Client: The target is a bifunctional inhibitor/plant lipid transfer protein/seed storage helical domain-containing protein from Mesangiospermae.

Target sequence: MKMMMRGIMGWMVVMMMMMSYGVEVASAQLSNAQCHEERRIGLNACKPVLIGMPPSAACCQRVRVTHVQCVCQAITPKLAAYIDLKRAIPLIQGCGRRVPRHFKCGSITTP

Starting nanobody: QVQLVESGGGMVQPGGSLRLSCAASGFIIRIFEMSWVRRAPGKGPEWVSTISALDGSTSYADSVKGRFTISRDNAKNTLYLQMNSLKPEDTALYYCTALFRLGDGDIDVEFQYWGQGTQVTVSS

In silico complex, binder last:
Amino acid sequence: MKMMMRGIMGWMVVMMMMMSYGVEVASAQLSNAQCHEERRIGLNACKPVLIGMPPSAACCQRVRVTHVQCVCQAITPKLAAYIDLKRAIPLIQGCGRRVPRHFKCGSITTP
Amino acid sequence: QVQLVESGGGMVQPGGSLRLSCAASGFIIRIFEMSWVRRAPGKGPEWVSTISALDGSTSYADSVKGRFTISRDNAKNTLYLQMNSLKPEDTALYYCTALFRLGDGDIDVEFQYWGQGTQVTVSS
């Protein structure tokens, strides 16, 4: 009983770690068509932010729910030149989404 | 919301100088292609000068090369046009314009804005 519970707790910690990374991995499993649609919806909601306007409620909703892999696969060197991380990170976190440090997203890496 | 406000126009004698300003609000000018366009009385719009998004490369119409200088201050979010050696034919309403164009993969975004203009009059 005690040894079984110690094994179960170890498995539960591994499962919780895998569920955290599994959510990220499962997000990366979206098809190209699904990612294209997510980018379309997100771009339509957030277009004004690209030019310096504050995010709308609809934009913040997309920031919270969009699969990061769908965004990151679209960030080319050309697009990265338009991204100011000092502005983008507080904006994303102000919408209620965490931005990890040292995270590679296409042609950008968060500090 | 988005606003471009030109200032610095006025009356000046031939050979004089003026500095036009264009204060932008509601967007970041560094990522925009910023231009000056002028409209003389009874004429259509004439492109004057452009400063490119990001790297700040400049270009000028032949009629103003060597006399006019476009610049921007990204910290003040302001575009400038220094106009030297002014001629009567430079008399026009001067507009500030901003173009953001980004096409990359399935991303296709364009914004374009115009100010209301500032009058420059060069006469004796």

Consultant: The structures and binding effects here are all computed predictions, not measurements.

Client: The first round makes R101→F in the nanobody's CDR3, where the arginine only grazes target Y82. Is binding lost?

Consultant: Yes, predicted binding declines, so the starting design remains the template, the one we build on. The variant has no reliable pose, and such a faint contact doesn't explain the loss.

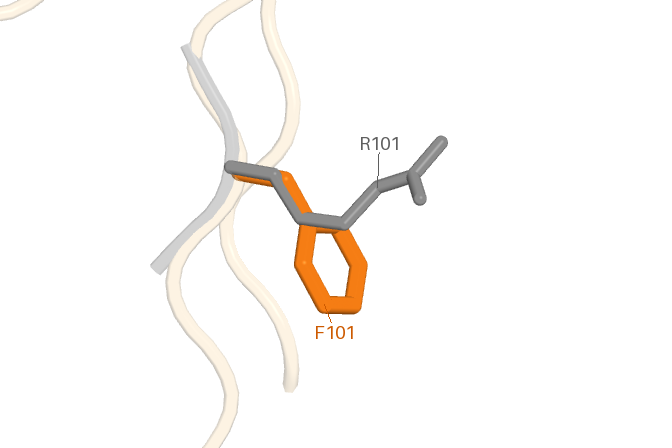
R101→F laid onto the template's pose, with the old side chain gray, the new orange, and no target residue (blue elsewhere) near enough to draw. In every panel, a dashed line is a polar contact in that particular model; the discussion ignores those that don't recur across predictions.

Client: In CDR3, D104 hydrogen-bonds to target T76 and rests against T76 and K78, while I107 touches target L79. Do D104→K and I107→V improve binding?

Consultant: No, the pair is predicted to bind worse, with no dependable pose. Lysine may be repelled by target K78, though either substitution could be responsible.

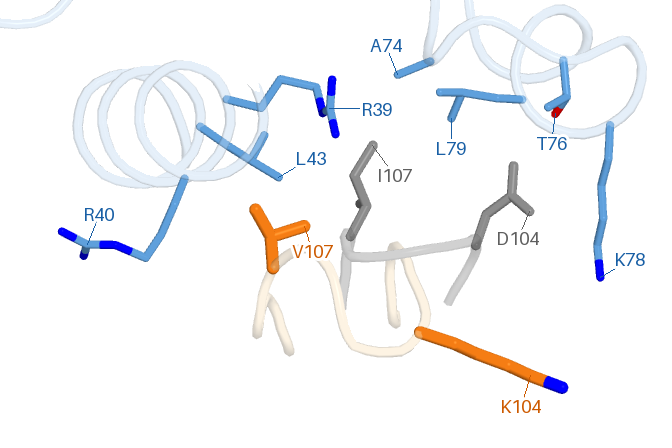
D104→K and I107→V near target T76, K78 and L79.

Client: Also in CDR3, G103's backbone hydrogen-bonds to target K78, and F111 lies against target K47 and I51. Can G103→E with F111→Y out-bind the template?

Consultant: Yes, in the model it can, and both carry forward. Both positions keep their contacts, binder I28 and I31 now pack against target I51, and binder L102 leaves target L79. Glutamate may complement K78's charge, but this round doesn't separate the two.

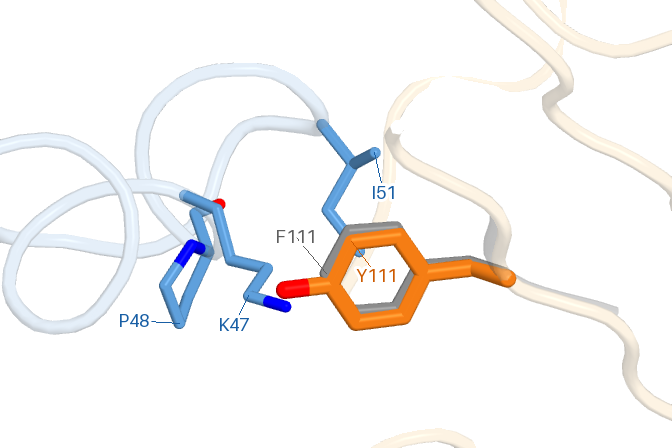
F111→Y beside target K47, P48 and I51.

Client: Is binding lost with D104→R alone, replacing the aspartate that meets target T76 and K78?

Consultant: Yes, predicted binding falls sharply, and no convincing pose emerges. A long, positive side chain probably fits poorly where a short acid hydrogen-bonds beside a lysine.

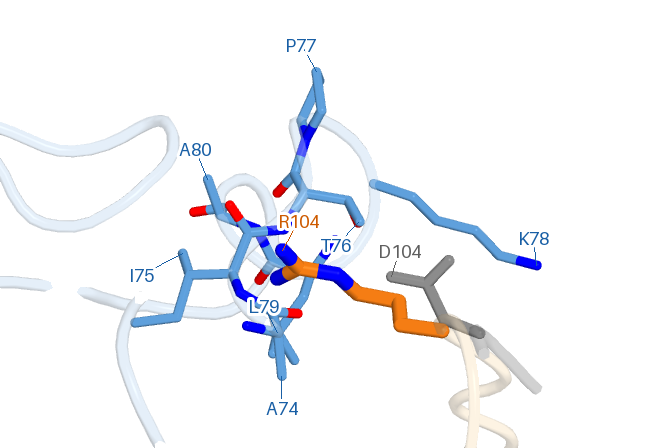
D104→R on the template's pose, near target T76, K78 and L79.

Client: Next come I28→T and I31→N in CDR1, with D55→S in CDR2. I28 shares a backbone hydrogen bond with target I51 and touches I51 and G52. Binder I31 touches target I51 and Y82, and binder D55 has no lasting contact. Is binding better?

Consultant: Yes, predicted binding goes up, and all three join the template. T28 keeps the backbone bond, and S55 stays unengaged. N31 still touches target Y82 and adds hydrogen bonds to the backbones of L50 and Y82. An amide can satisfy backbone groups that isoleucine cannot, a plausible contribution that isn't isolated here.

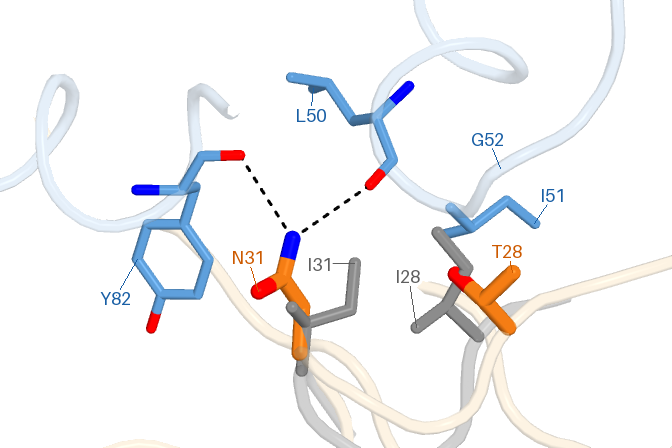
I28→T and I31→N with target L50, I51, G52 and Y82.

Client: In CDR1, G26 skims target M53 and F32 touches target I51. In CDR3, Y111 covers target K47 and I51. Can G26→S, F32→I and Y111→D together beat the template?

Consultant: No, the variant is predicted to fall far short and can't be placed confidently. Removing two aromatic rings probably strips packing from around target I51.

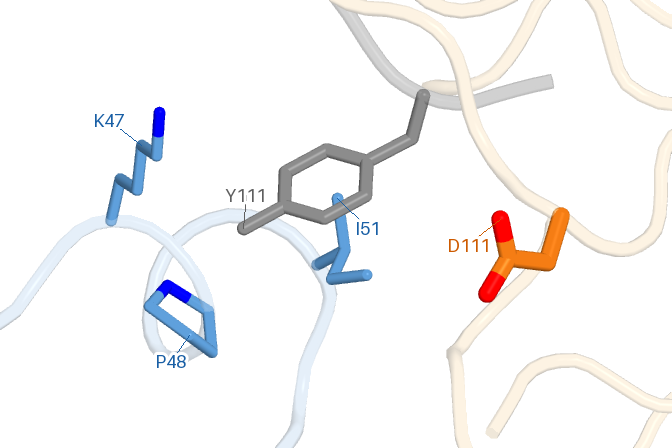
Y111→D on the template's pose, beside target K47, P48 and I51.

Client: Binder G26 brushes target M53, F100 contacts target L50, I51 and Y82, and L102 contacts target K78 and Y82. Is binding lost with G26→T, F100→Y and L102→H?

Consultant: Yes, modelled binding drops steeply, leaving no reliable pose. Both CDR3 substitutions put polar groups into largely nonpolar packing, which may be costly, though the blame can't be assigned.

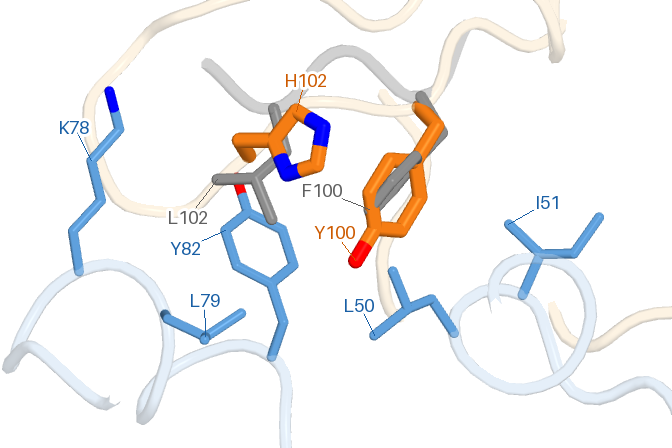
F100→Y and L102→H on the template's pose, with target L50, I51, K78 and Y82.

Client: Quick question: does F32→P, replacing the ring against target I51, improve binding?

Consultant: No, it's predicted to bind far worse, with no trustworthy pose. Proline removes the aromatic surface and restricts the backbone, so both packing and CDR1's shape may suffer.

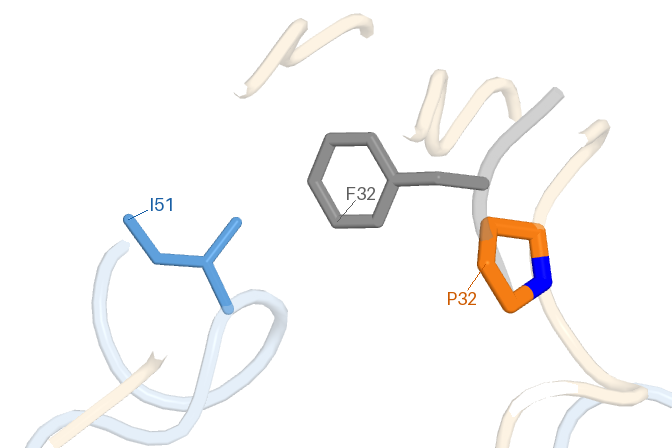
F32→P next to target I51.

Client: T28 bonds backbone to backbone with target I51, and Y111 sits on target K47 and I51. Can the reversions T28→I and Y111→F out-bind the template?

Consultant: No, they fall short in the prediction. I28 keeps the bond and touches target G52, while F111 keeps both neighbors, so the contacts don't explain the decline.

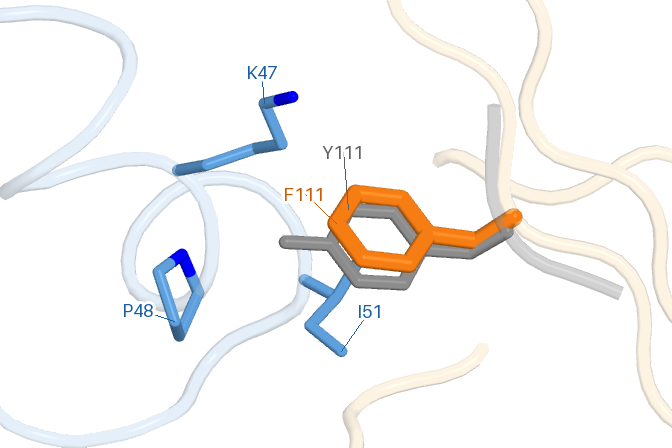
Y111→F with target K47, P48 and I51.

Client: Is binding lost with L102→Q, where the leucine leans on target K78 and Y82?

Consultant: Yes, computed binding declines greatly, and the pose is uncertain. Lysine's hydrocarbon stem and tyrosine's ring probably prefer a nonpolar partner, which also fits the earlier histidine variant.

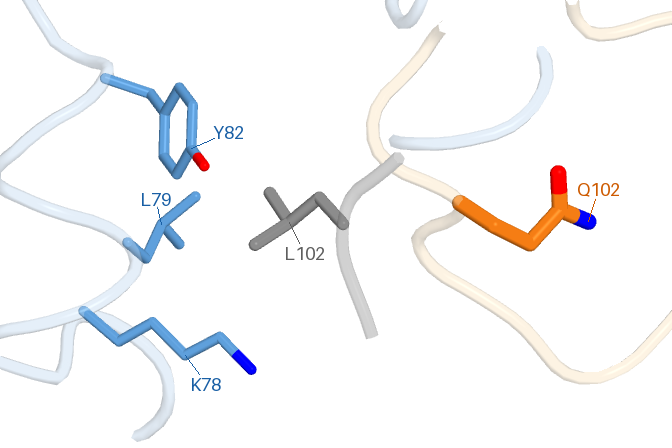
L102→Q on the template's pose, near target K78, L79 and Y82.

Client: Q112 in CDR3 has no consistent contact with the target. Does Q112→D make the nanobody bind better?

Consultant: No, it's expected to bind worse. D112 makes no stable contact either, but binder N31 loses its hydrogen bond to the backbone of target Y82, suggesting an indirect effect.

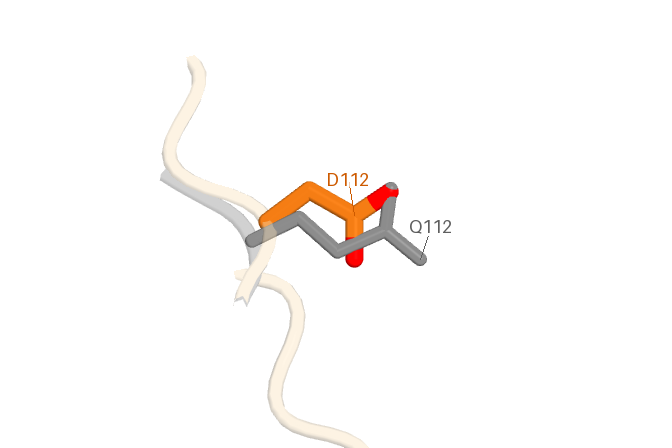
Q112→D, with no target residue close enough to draw.

Client: Can Y111→F alone, at the ring against target K47 and I51, out-bind the template?

Consultant: No, it's predicted to fall far short, without a credible pose. The hydroxyl seems to matter in this template, although no hydrogen bond to the target accounts for that, and phenylalanine does pack here in other variants.

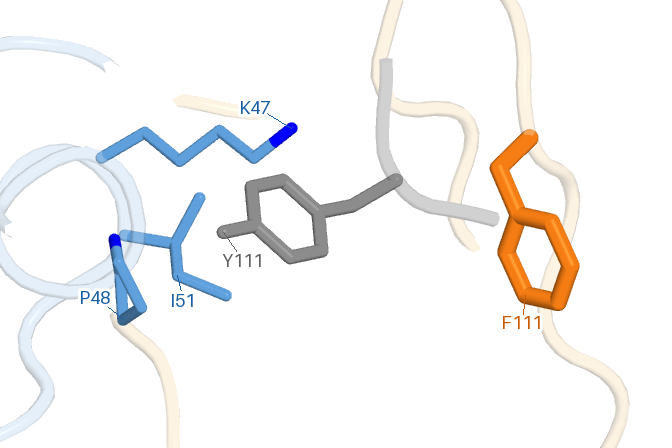
Y111→F on the template's pose, beside target K47, P48 and I51.

Client: V109 in CDR3 touches target L43 and K47. Is binding lost with V109→I?

Consultant: No, the model shows a gain, and I109 enters the template. It packs against target L43 alone, and binder I107 loses its contact with target L79. The larger side chain may fit L43 more snugly, but the contacts don't establish why it helps.

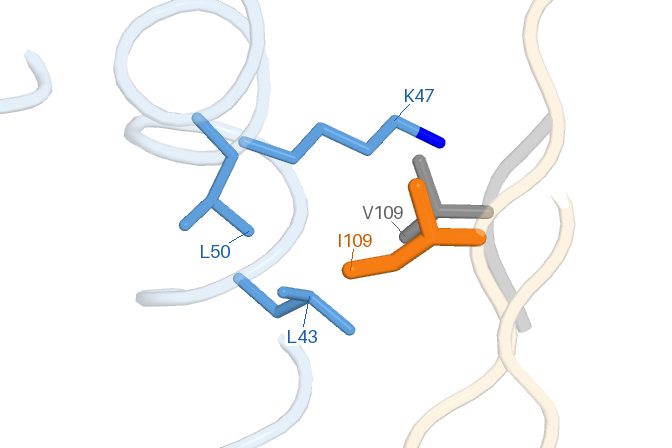
V109→I among target L43, K47 and L50.

Client: In CDR1, R30 hydrogen-bonds to the backbone of target Y82, and F32 rests on target I51. Do R30→M and F32→L improve binding?

Consultant: No, predicted binding is much worse, with no settled pose. Methionine's side chain can't donate a hydrogen bond and leucine lacks the flat ring, so either could be to blame.

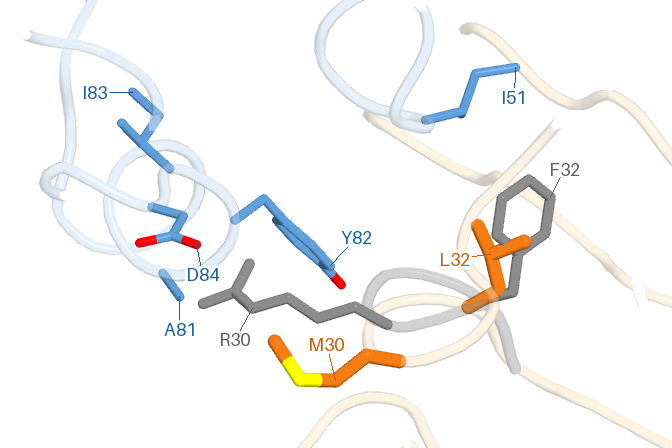
R30→M and F32→L on the template's pose, near target I51, A81 and Y82.

Client: Can D104→M, replacing the aspartate against target T76 and K78, out-bind the template?

Consultant: No, it falls far short in the model. The nanobody shifts, and M104 meets target L43 and L79 instead. Binder R30, I107 and I109 gain contacts, but L102 and E103 let go of target K78, and T28 leaves target G52. Since a neutral residue also fares badly, aspartate's hydrogen bond and negative charge probably matter in themselves.

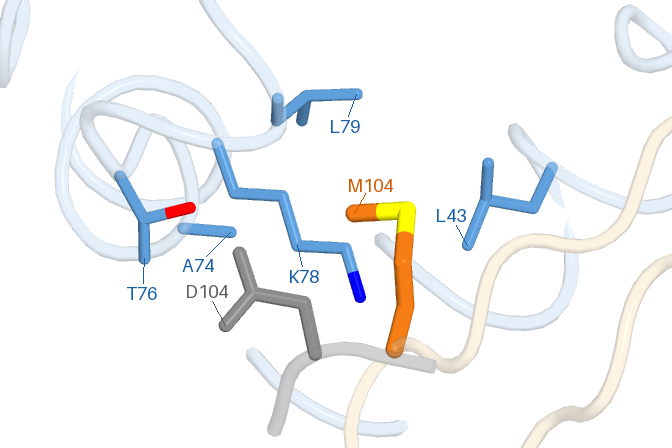
D104→M with target L43, T76, K78 and L79.

Client: Binder R30 bonds to the backbone of target Y82, I109 touches target L43, and Y111 touches target K47 and I51. Is binding lost with R30→Y, I109→V and Y111→F?

Consultant: Yes, predicted binding declines severely, and the pose moves. Y30 has no lasting contact, V109 touches target L43, K47 and L50, and F111 keeps its neighbors. Binder N31 loses its bond to target L50, and T28 leaves target G52. Weaker CDR1 anchoring may add to the cost of two reversions already disfavored individually.

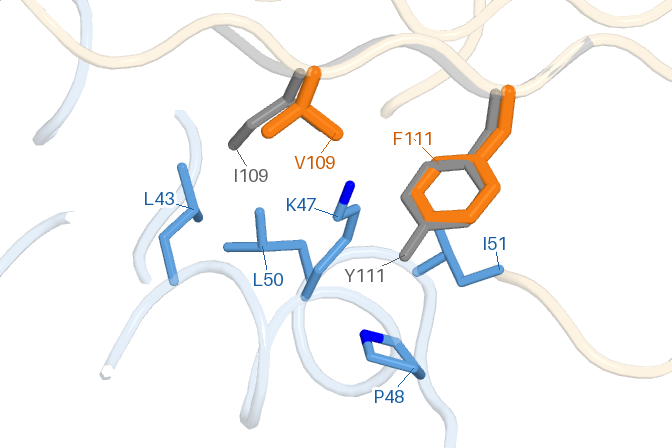
I109→V and Y111→F beside target L43, K47, L50 and I51.

Client: Which design comes out best overall?

Consultant: The template carrying I28→T, I31→N, D55→S, G103→E, V109→I and F111→Y. It's predicted to bind far better than the start, with moderate confidence in its interface.

Final sequence: QVQLVESGGGMVQPGGSLRLSCAASGFTIRNFEMSWVRRAPGKGPEWVSTISALSGSTSYADSVKGRFTISRDNAKNTLYLQMNSLKPEDTALYYCTALFRLEDGDIDIEYQYWGQGTQVTVSS

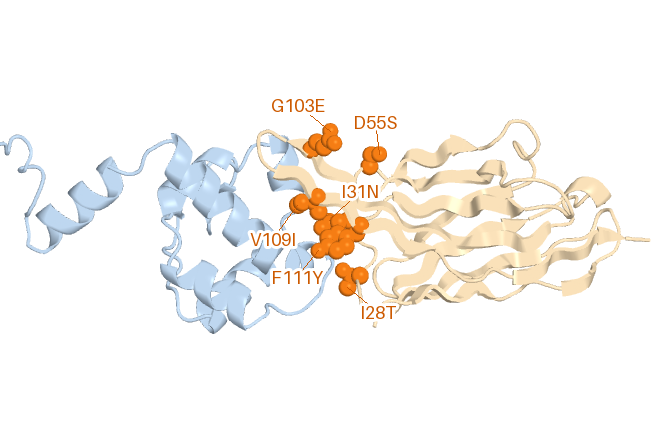
The final complex, with the target pale blue, the nanobody pale orange and the substituted side chains as orange spheres.

Client: So what does this target want from a binder?

Consultant: The predictions favor nonpolar packing along its helices. That means aromatic rings at binder F32, F100 and Y111 around target I51, leucine at 102 against target K78 and Y82, and isoleucine at 109 against target L43.

They also favor polar anchors. Binder T28, R30 and N31 bond to the target's backbone, E103's backbone bonds to target K78, and D104 bonds to target T76. Binder D106 forms a salt bridge with target R39 but is never varied, and the evidence for positions 28, 30, 31, 100 and 103 comes only from combined substitutions.

They disfavor a positive residue or methionine at 104, polar residues at 102, and losing the ring at 32 or the hydroxyl at 111. Even R101→F and Q112→D lower predicted binding, so a position with little target contact isn't necessarily free to change.